# Side-chain substitutions in a minibinder against a Chloroflexota histidine phosphatase family protein

A helix-borne phenylalanine, set among polar and charged neighbors, was the most distinctive residue of the site examined on this target, a histidine phosphatase family protein from a Chloroflexota bacterium. The starting design was a helical minibinder of 82 residues. All structures and binding effects described here were predicted by computation, and none was measured.

Target sequence: MHILLVRHGETAYNASGHYQGHMQISLNETGFAQATRVGERLRQHHFAAIYSSDLLRAVQTATAIAAHHHQPVVELAGFREIDVGLWEHLTVAEIAAQFPTDFAAYRVNPGRAIYTGGESYAQMQTRAMHALTTVMQRHDEHDTICITCHGGTIRAIVCAVLNLDIDNYTQMWIDNCALTTVIHQHGKLRLGNLNDNAHAETH

Starting binder sequence: MSLSLEAFFQVFLYVAARRAQREGGDFGLSEELKRRLLAAMARDPAERDRLEELTRRGPSEEAEIAERLSIAERFYDAALAS

Backbone model:
């Protein structure tokens, strides 16, 4: 079974370096162009299903993919980005000033520190892996599925697949609309491609 | 500077997909419907300009996200009726 993970297209907050979390931010013009390109790249794939995080930016990206397949987008809250709580709308500098104790804890234990009023990456990983396992049970070993979600969510899934400590999520880079492949075979998960972004460039 | 045609159609594609999910029908935009959408937008340049601004910026506020969707739905309905 092949699981194709797609990070949503760019938003204004990606461009400005603001934390988004569970905000319902829309794709910007660049984000829509990225979604168009990944949709074109994936048009000849055969998906048993197309899933998405239920956050607007992920659904908008998944819609551009699903249009080529004439398939519905199945929205699942388990694939949401990390809940950053009160850090929403803030830059790193503003967080350091407003929540210095929680920010210091985050710098030491980035995978296990709880965002102020939110969750930890470890907690988000648990819900994302539960959602992934539930989705996998709906499909056969020869199926390919597409899941549109977020940079943090994909990195947490990759840590689980590779049996890496969750603190190592900080050592991966996932571009907007990049493709990451996970392979389920004989009860085991394996990483295929990571951060394939060949389709996203414009001239 | 105008928004790319692809970005405009992505906004209407979202409307089409949500309606198909609730009511049945096509998840995509036919070439005929694309032509009708362009004609509908040409007849109301103020609403078209507002839709373009909201699409280019990628709003974070709930009221502006709802406004963008409402404008897109009005053009979509006008195109279906034409």
């Amino acid at each position: 079974m092949h699981i194709l993970l797609v990070r949503h297209g760019e938003t204004a907050y990606n461009a400005s370096g603001h934390y988004q979390g569970h905000m319902q931010i829309s794709l910007n013009e660049t984000g829509f162009a990225q979604a168009t390109r990944v949709g074109e790249r994936l048009r000849q794939h055969h998906f048993a299903a197309i899933y998405s995080s239920d956050l607007l930016r992920a659904v908008q990206t998944a819609t551009a993919i699903a249009a080529h397949h004439h398939q519905p987008v199945v929205e699942l809250a388990g694939f949401r980005e990390i809940d950053v709580g009160l850090w929403e709308h803030l830059t790193v500098a503003e967080i350091a000033a407003q929540f210095p104790t929680d920010f210091a804890a985050y710098r030491v234990n980035p995978g296990r520190a709880i965002y102020t009023g939110g969750e930890s990456y470890a907690q988000m990983q648990t819900r994302a892996m539960h959602a992934l396992t539930t989705v996998m049970q709906r499909h056969d070993e020869h199926d390919t599925i597409c899941i549109t979600c977020h940079g943090g969510t994909i990195r947490a899934i990759v840590c689980a697949v590779l049996n890496l400590d969750i603190d190592n999520y900080t050592q991966m880079w996932i571009d907007n609309c990049a493709l990451t492949t996970v392979i389920h075979q004989h009860g085991k998960l394996r990483l295929g491609n990571l951060n394939d972004n060949a389709h996203a460039e414009t001239h | 500077m105008s928004l790319s045609l692809e970005a405009f159609f992505q906004v209407f594609l979202y409307v089409a997909a949500r309606r198909a999910q609730r009511e049945g029908g096509d998840f995509g935009l036919s070439e005929e419907l694309k032509r009708r959408l362009l004609a509908a937008m040409a007849r109301d340049p103020a609403e078209r300009d507002r839709l373009e601004e909201l699409t280019r910026r990628g709003p974070s506020e709930e009221a502006e996200i709802a406004e963008r969707l409402s404008i897109a739905e009005r053009f979509y309905d006008a195109a279906l009726a034409s």

Each variant was compared with the parent, meaning the best design up to that point.

## The start of helix 1 and binder position 65

With arginine in place of Leu3, the binder outperformed the starting design in silico. The starting design could not be placed reliably on the target, whereas in the variant Arg3, in helix 1, lay against target Glu29 and hydrogen-bonded to target Thr30. Arginine has a long stem for packing and a positive, hydrogen-bonding tip, which probably suited this acidic, polar spot better than leucine. The variant became the parent.

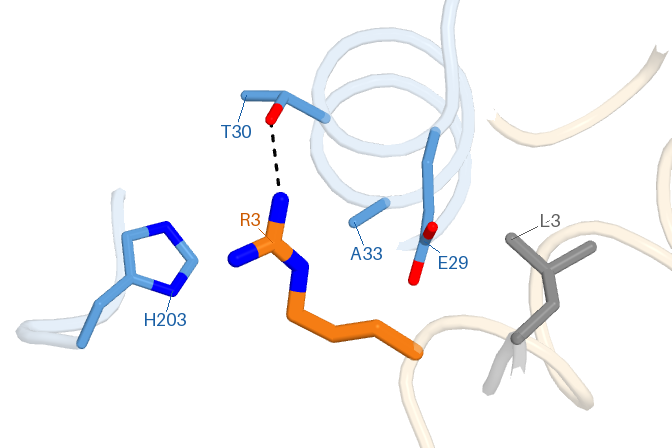
Arginine (orange) in place of binder Leu3 (gray), with target Glu29, Thr30, Ala33 and His203 in blue and the old binder superposed on the new pose. Here and below, any dashes link polar atoms that lie close in one sampled model; the text follows the consensus of the predictions, so the two can differ.

A variant with threonine in place of Ser4 and leucine in place of Ile65 scored far above the parent. Like the serine, Thr4 hydrogen-bonded to target Glu29 through both backbone and side chain, and Leu65, in helix 4, rested on target Leu56 as the isoleucine had. The differences lay in a binder loop, where Asp26 came to rest on target His70 and Phe27 exchanged target Gln71 and Pro72 for Thr63 and Ala66. Better seating of this loop may have contributed, but neither substitution could be credited alone. Both were carried forward.

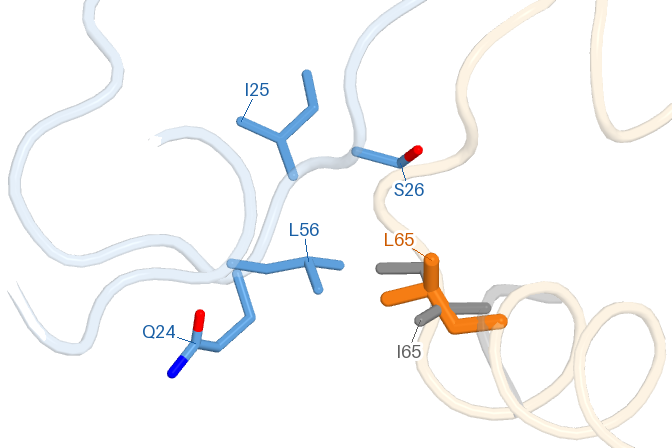
Leucine in place of binder Ile65, with target Gln24, Ile25, Ser26 and Leu56.

## Around target Phe32 and Leu56

Asparagine in place of Gln10 had a strongly negative predicted effect. In the parent, this helix 1 glutamine lay against target Phe32 and hydrogen-bonded to target Thr36, but the variant had no dependable binding mode. Asparagine carries the same amide on a side chain one methylene shorter, so reach was the likely problem.

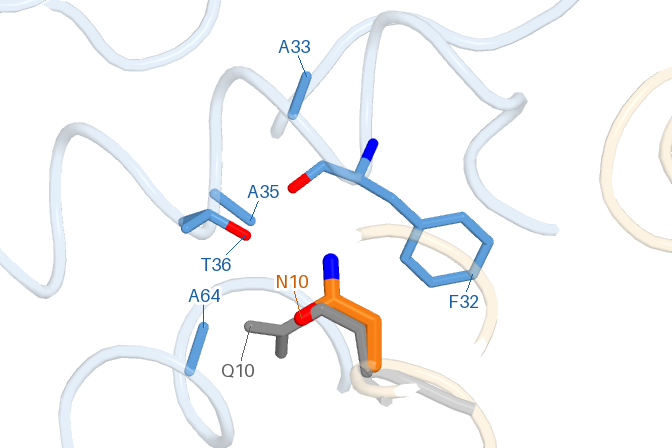
Asparagine in place of binder Gln10, superposed on the parent's pose, with target Phe32, Ala33, Ala35, Thr36 and Ala64.

Phenylalanine in place of Leu65 ranked far worse than the parent. The leucine had met target Leu56, whereas with phenylalanine the binder's position became uncertain. Hydrophobicity alone appeared insufficient, perhaps because a rigid ring did not fit a space that had accepted isoleucine and leucine.

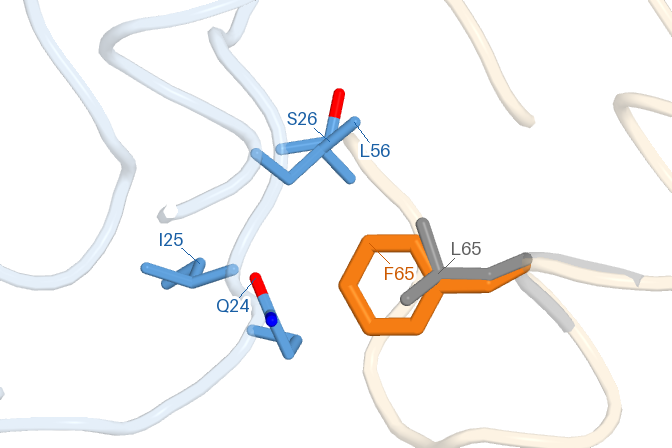
Phenylalanine in place of binder Leu65, superposed on the parent's pose, with target Gln24, Ile25, Ser26 and Leu56.

Together, proline in place of Ala7 and threonine in place of Leu65 were predicted to destabilize the complex severely. Binder Ala7 had nestled against target Glu29 and Phe32, and Leu65 against target Leu56, but no reliable arrangement emerged for the variant. Proline lacks the backbone amide hydrogen and could have distorted helix 1, while threonine offers a smaller, more polar surface than leucine. Either or both could have been responsible.

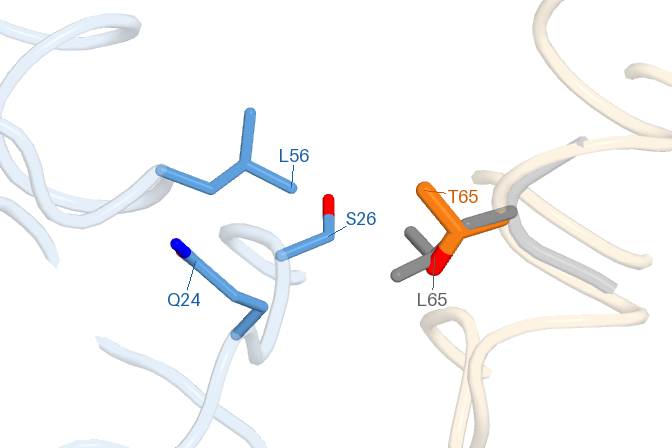
Threonine in place of binder Leu65, superposed on the parent's pose, with target Gln24, Ser26 and Leu56.

## The loop after helix 1 and binder position 68

Serine in place of Asp26 scored far below the parent. The aspartate had leaned on target His70, and without it the binder had no well-defined placement. The carboxylate may have favored the histidine or helped to shape the binder's own loop, but the contacts did not distinguish these possibilities.

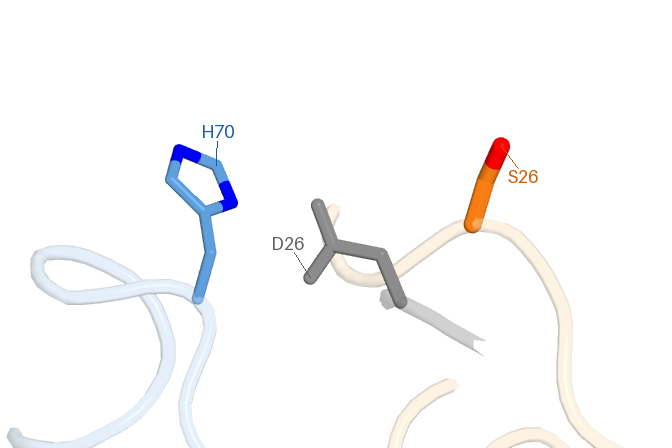
Serine in place of binder Asp26, with target His70.

The predicted effect of methionine in place of Arg68 was positive. The arginine, in helix 4, had hydrogen-bonded to target Ser26, whereas the methionine only grazed target Ser26 and Gln60. Elsewhere, binder Tyr14 gained packing with target Val59, as did binder Ser60 with target Tyr13. Binder Thr55 left target Phe32 and formed a main-chain hydrogen bond with target Glu29, while binder Thr4 lost its backbone bond to that glutamate. Removing a bulky charged group may have let the surrounding surfaces settle together. This variant became the parent.

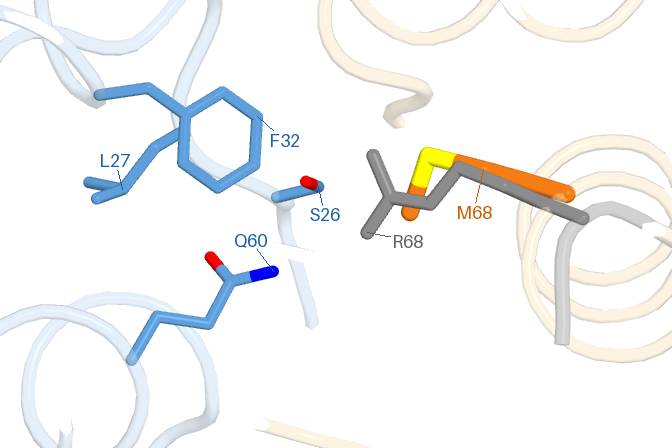
Methionine in place of binder Arg68, with target Ser26, Leu27, Phe32 and Gln60.

The variant with asparagine in place of Phe27 and lysine in place of Arg57 ranked about level with the parent. The ring had covered target Thr63, Ala66 and Ala67, whereas Asn27 hydrogen-bonded to the backbone of target Gln71. Lys57, like the arginine, only brushed target Ala12 and Asn28. Binder Arg3 gained a salt bridge with target Glu201, so new polar contacts may have offset the lost nonpolar ones. Binder Asp26 no longer rested on target His70, suggesting that this packing alone did not explain the earlier serine result. Neither substitution was kept.

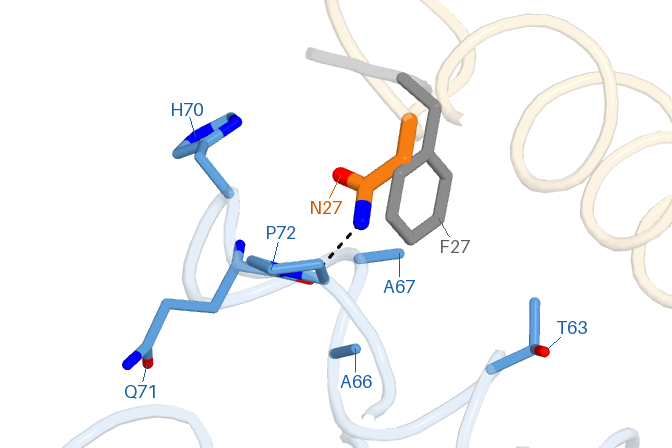
Asparagine in place of binder Phe27, with target Thr63, Ala66, Ala67, His70, Gln71 and Pro72.

## Along helix 1 and across the junction of helices 3 and 4

Leucine in place of Phe8, combined with arginine in place of Gln21, had an essentially neutral predicted effect. Neither residue at binder position 8 made lasting contact with the target. At position 21, a hydrogen bond to the backbone of target Val73 gave way to a salt bridge with target Glu75, plausibly an even trade. Added packing of binder Glu6 against target Thr36, and of binder Thr55 against target Phe32, brought no net advantage, and the parent was retained.

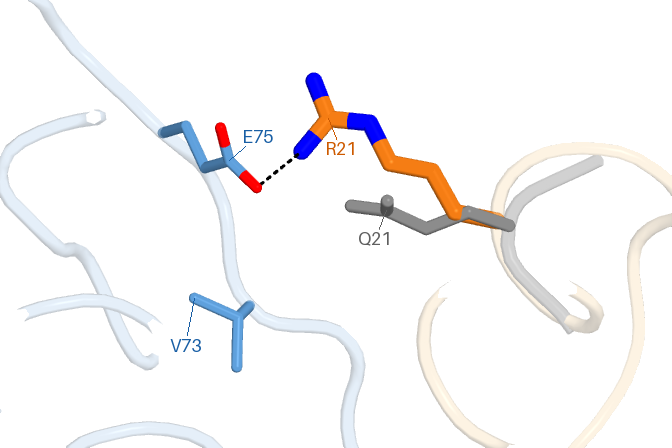
Arginine in place of binder Gln21, with target Val73 and Glu75.

With methionine in place of Val11 and isoleucine in place of Pro59, the binder greatly underperformed the parent in silico. Position 11 still touched target Phe32, but in the loop the main-chain hydrogen bond between Pro59 and target Ser26 was replaced by simple packing. Binder Arg3 left target Glu29, binder Phe27 left target Thr63, and the salt bridge between binder Glu6 and target Arg37 disappeared. Although binder Thr55 reached target Phe32, like charges also drew together: binder Arg3 with target Arg37, and binder Glu52 with target Glu29. Losing the rigid proline or enlarging residue 11 could have shifted the interface in this way, and their effects were not separated.

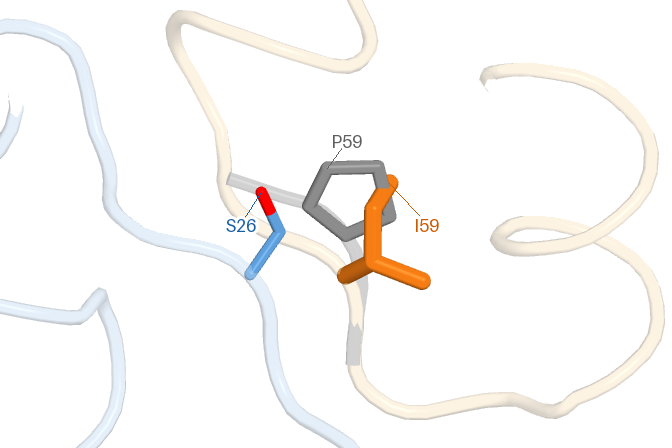
Isoleucine in place of binder Pro59, with target Ser26.

Valine in place of Thr55 scored about the same as the parent and was not adopted. This helix 3 position kept its main-chain hydrogen bond with target Glu29, and binder Thr4 regained its backbone bond to the same residue. Valine resembles threonine in shape but has no hydroxyl, which was apparently dispensable for a contact made through the backbone.

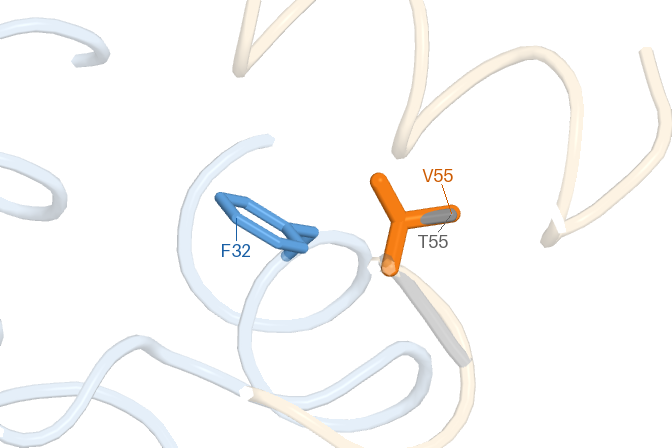
Valine in place of binder Thr55, with target Phe32.

Aspartate in place of Glu62 left the ranking essentially unchanged. Neither residue at this helix 4 position engaged the target consistently, so shortening the side chain while keeping its charge probably disturbed little. The parent was retained.

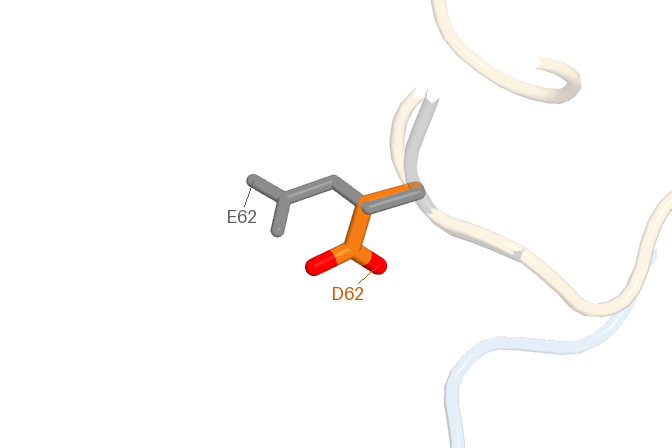
Aspartate in place of binder Glu62, with no target residue near enough to be drawn.

## Helix 1 against the target helices

Methionine in place of Arg3 ranked worse than the parent. It still lay against target Glu29 and added a backbone hydrogen bond to it, but the arginine's bond to target Thr30 was gone. Binder Glu6 also lost its salt bridge with target Arg37, while binder Thr55 gained contact with target Phe32. As with the original leucine, a nonpolar side chain seemed unable to stand in for the arginine tip.

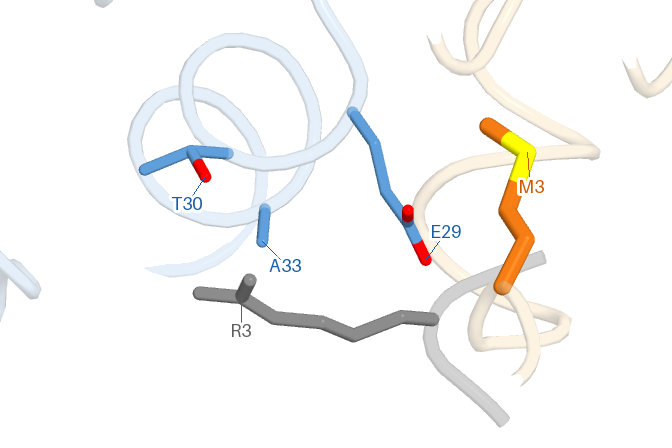
Methionine in place of binder Arg3, with target Glu29, Thr30 and Ala33.

Glutamate in place of Arg3 was predicted to destabilize the complex. It touched target Glu29 and Ala33, but brought a negative charge close to that of Glu29 and made no bond to target Thr30. The salt bridge from binder Glu6 to target Arg37 was again absent. Repulsion may have contributed, although the similar outcome with neutral methionine pointed to the lost polar contacts as a shared cause.

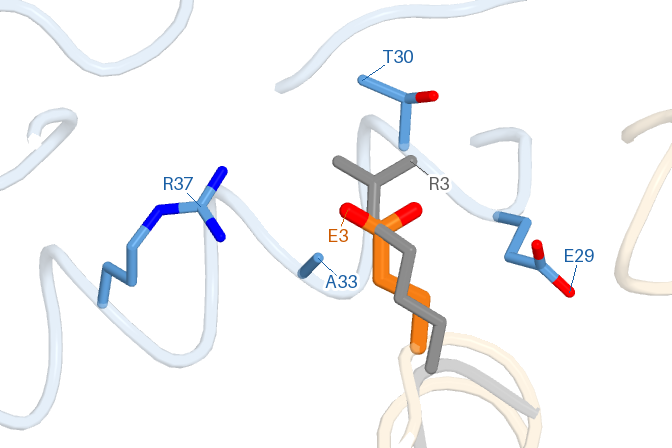
Glutamate in place of binder Arg3, with target Glu29, Thr30, Ala33 and Arg37.

Aspartate in place of Leu13 scored far below the parent. The leucine had covered target Thr63 and Ala67, whereas the variant could not be positioned with any certainty. A short, charged side chain would remove that packing and be costly to shield from water, a likely reason for the result.

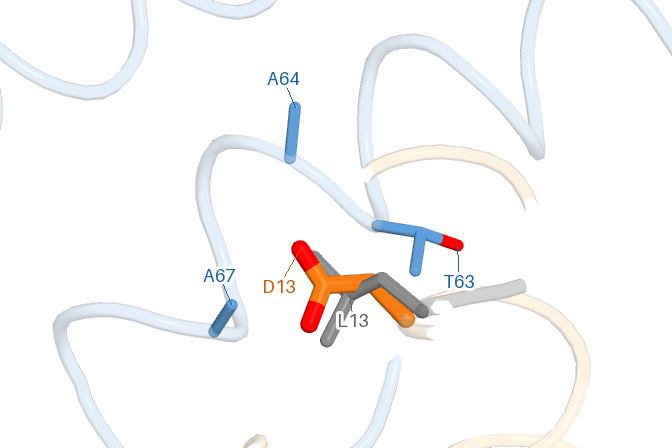
Aspartate in place of binder Leu13, with target Thr63, Ala64 and Ala67.

## The whole interface

The best design carried arginine in place of Leu3, threonine in place of Ser4, leucine in place of Ile65 and methionine in place of Arg68. It ranked far better than the starting design and had a well-defined predicted interface.

Final binder sequence: MSRTLEAFFQVFLYVAARRAQREGGDFGLSEELKRRLLAAMARDPAERDRLEELTRRGPSEEAELAEMLSIAERFYDAALAS

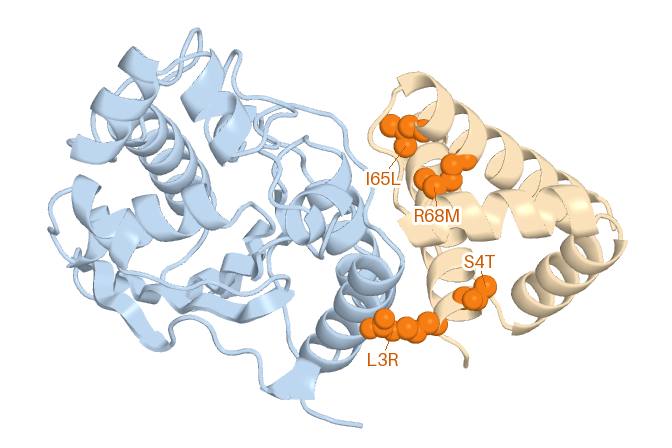
The final complex, with the target in pale blue, the binder in pale orange and the side chains that differ from the start as orange spheres.

The predictions favored a binder whose first helix matched both the polar and nonpolar parts of the site. Arginine was preferred at position 3, beside target Glu29 and Thr30, as were a full-length glutamine at 10, against target Phe32 and Thr36, and a hydrophobic leucine at 13, over target Thr63 and Ala67. In the best design, binder Ala7 and Val11 also lay against target Phe32, binder Tyr14 covered target Leu56 and Val59, and binder Glu6 paired with target Arg37.

Beyond that helix, the predictions favored aspartate at binder position 26, near target His70, a medium-sized aliphatic residue at 65, against target Leu56, and methionine over arginine at 68. The backbones of binder residues 55, 56 and 59 supplied hydrogen bonds to target Glu29 and Ser26, and the substitutions tried at 8, 21, 27, 55, 57 and 62 were tolerated without gain. The predictions disfavored a nonpolar or acidic residue at 3, a shorter amide at 10, aspartate at 13, serine at 26 and phenylalanine at 65. They also argued against proline at 7 with threonine at 65, and methionine at 11 with isoleucine at 59, although these were assessed only as pairs.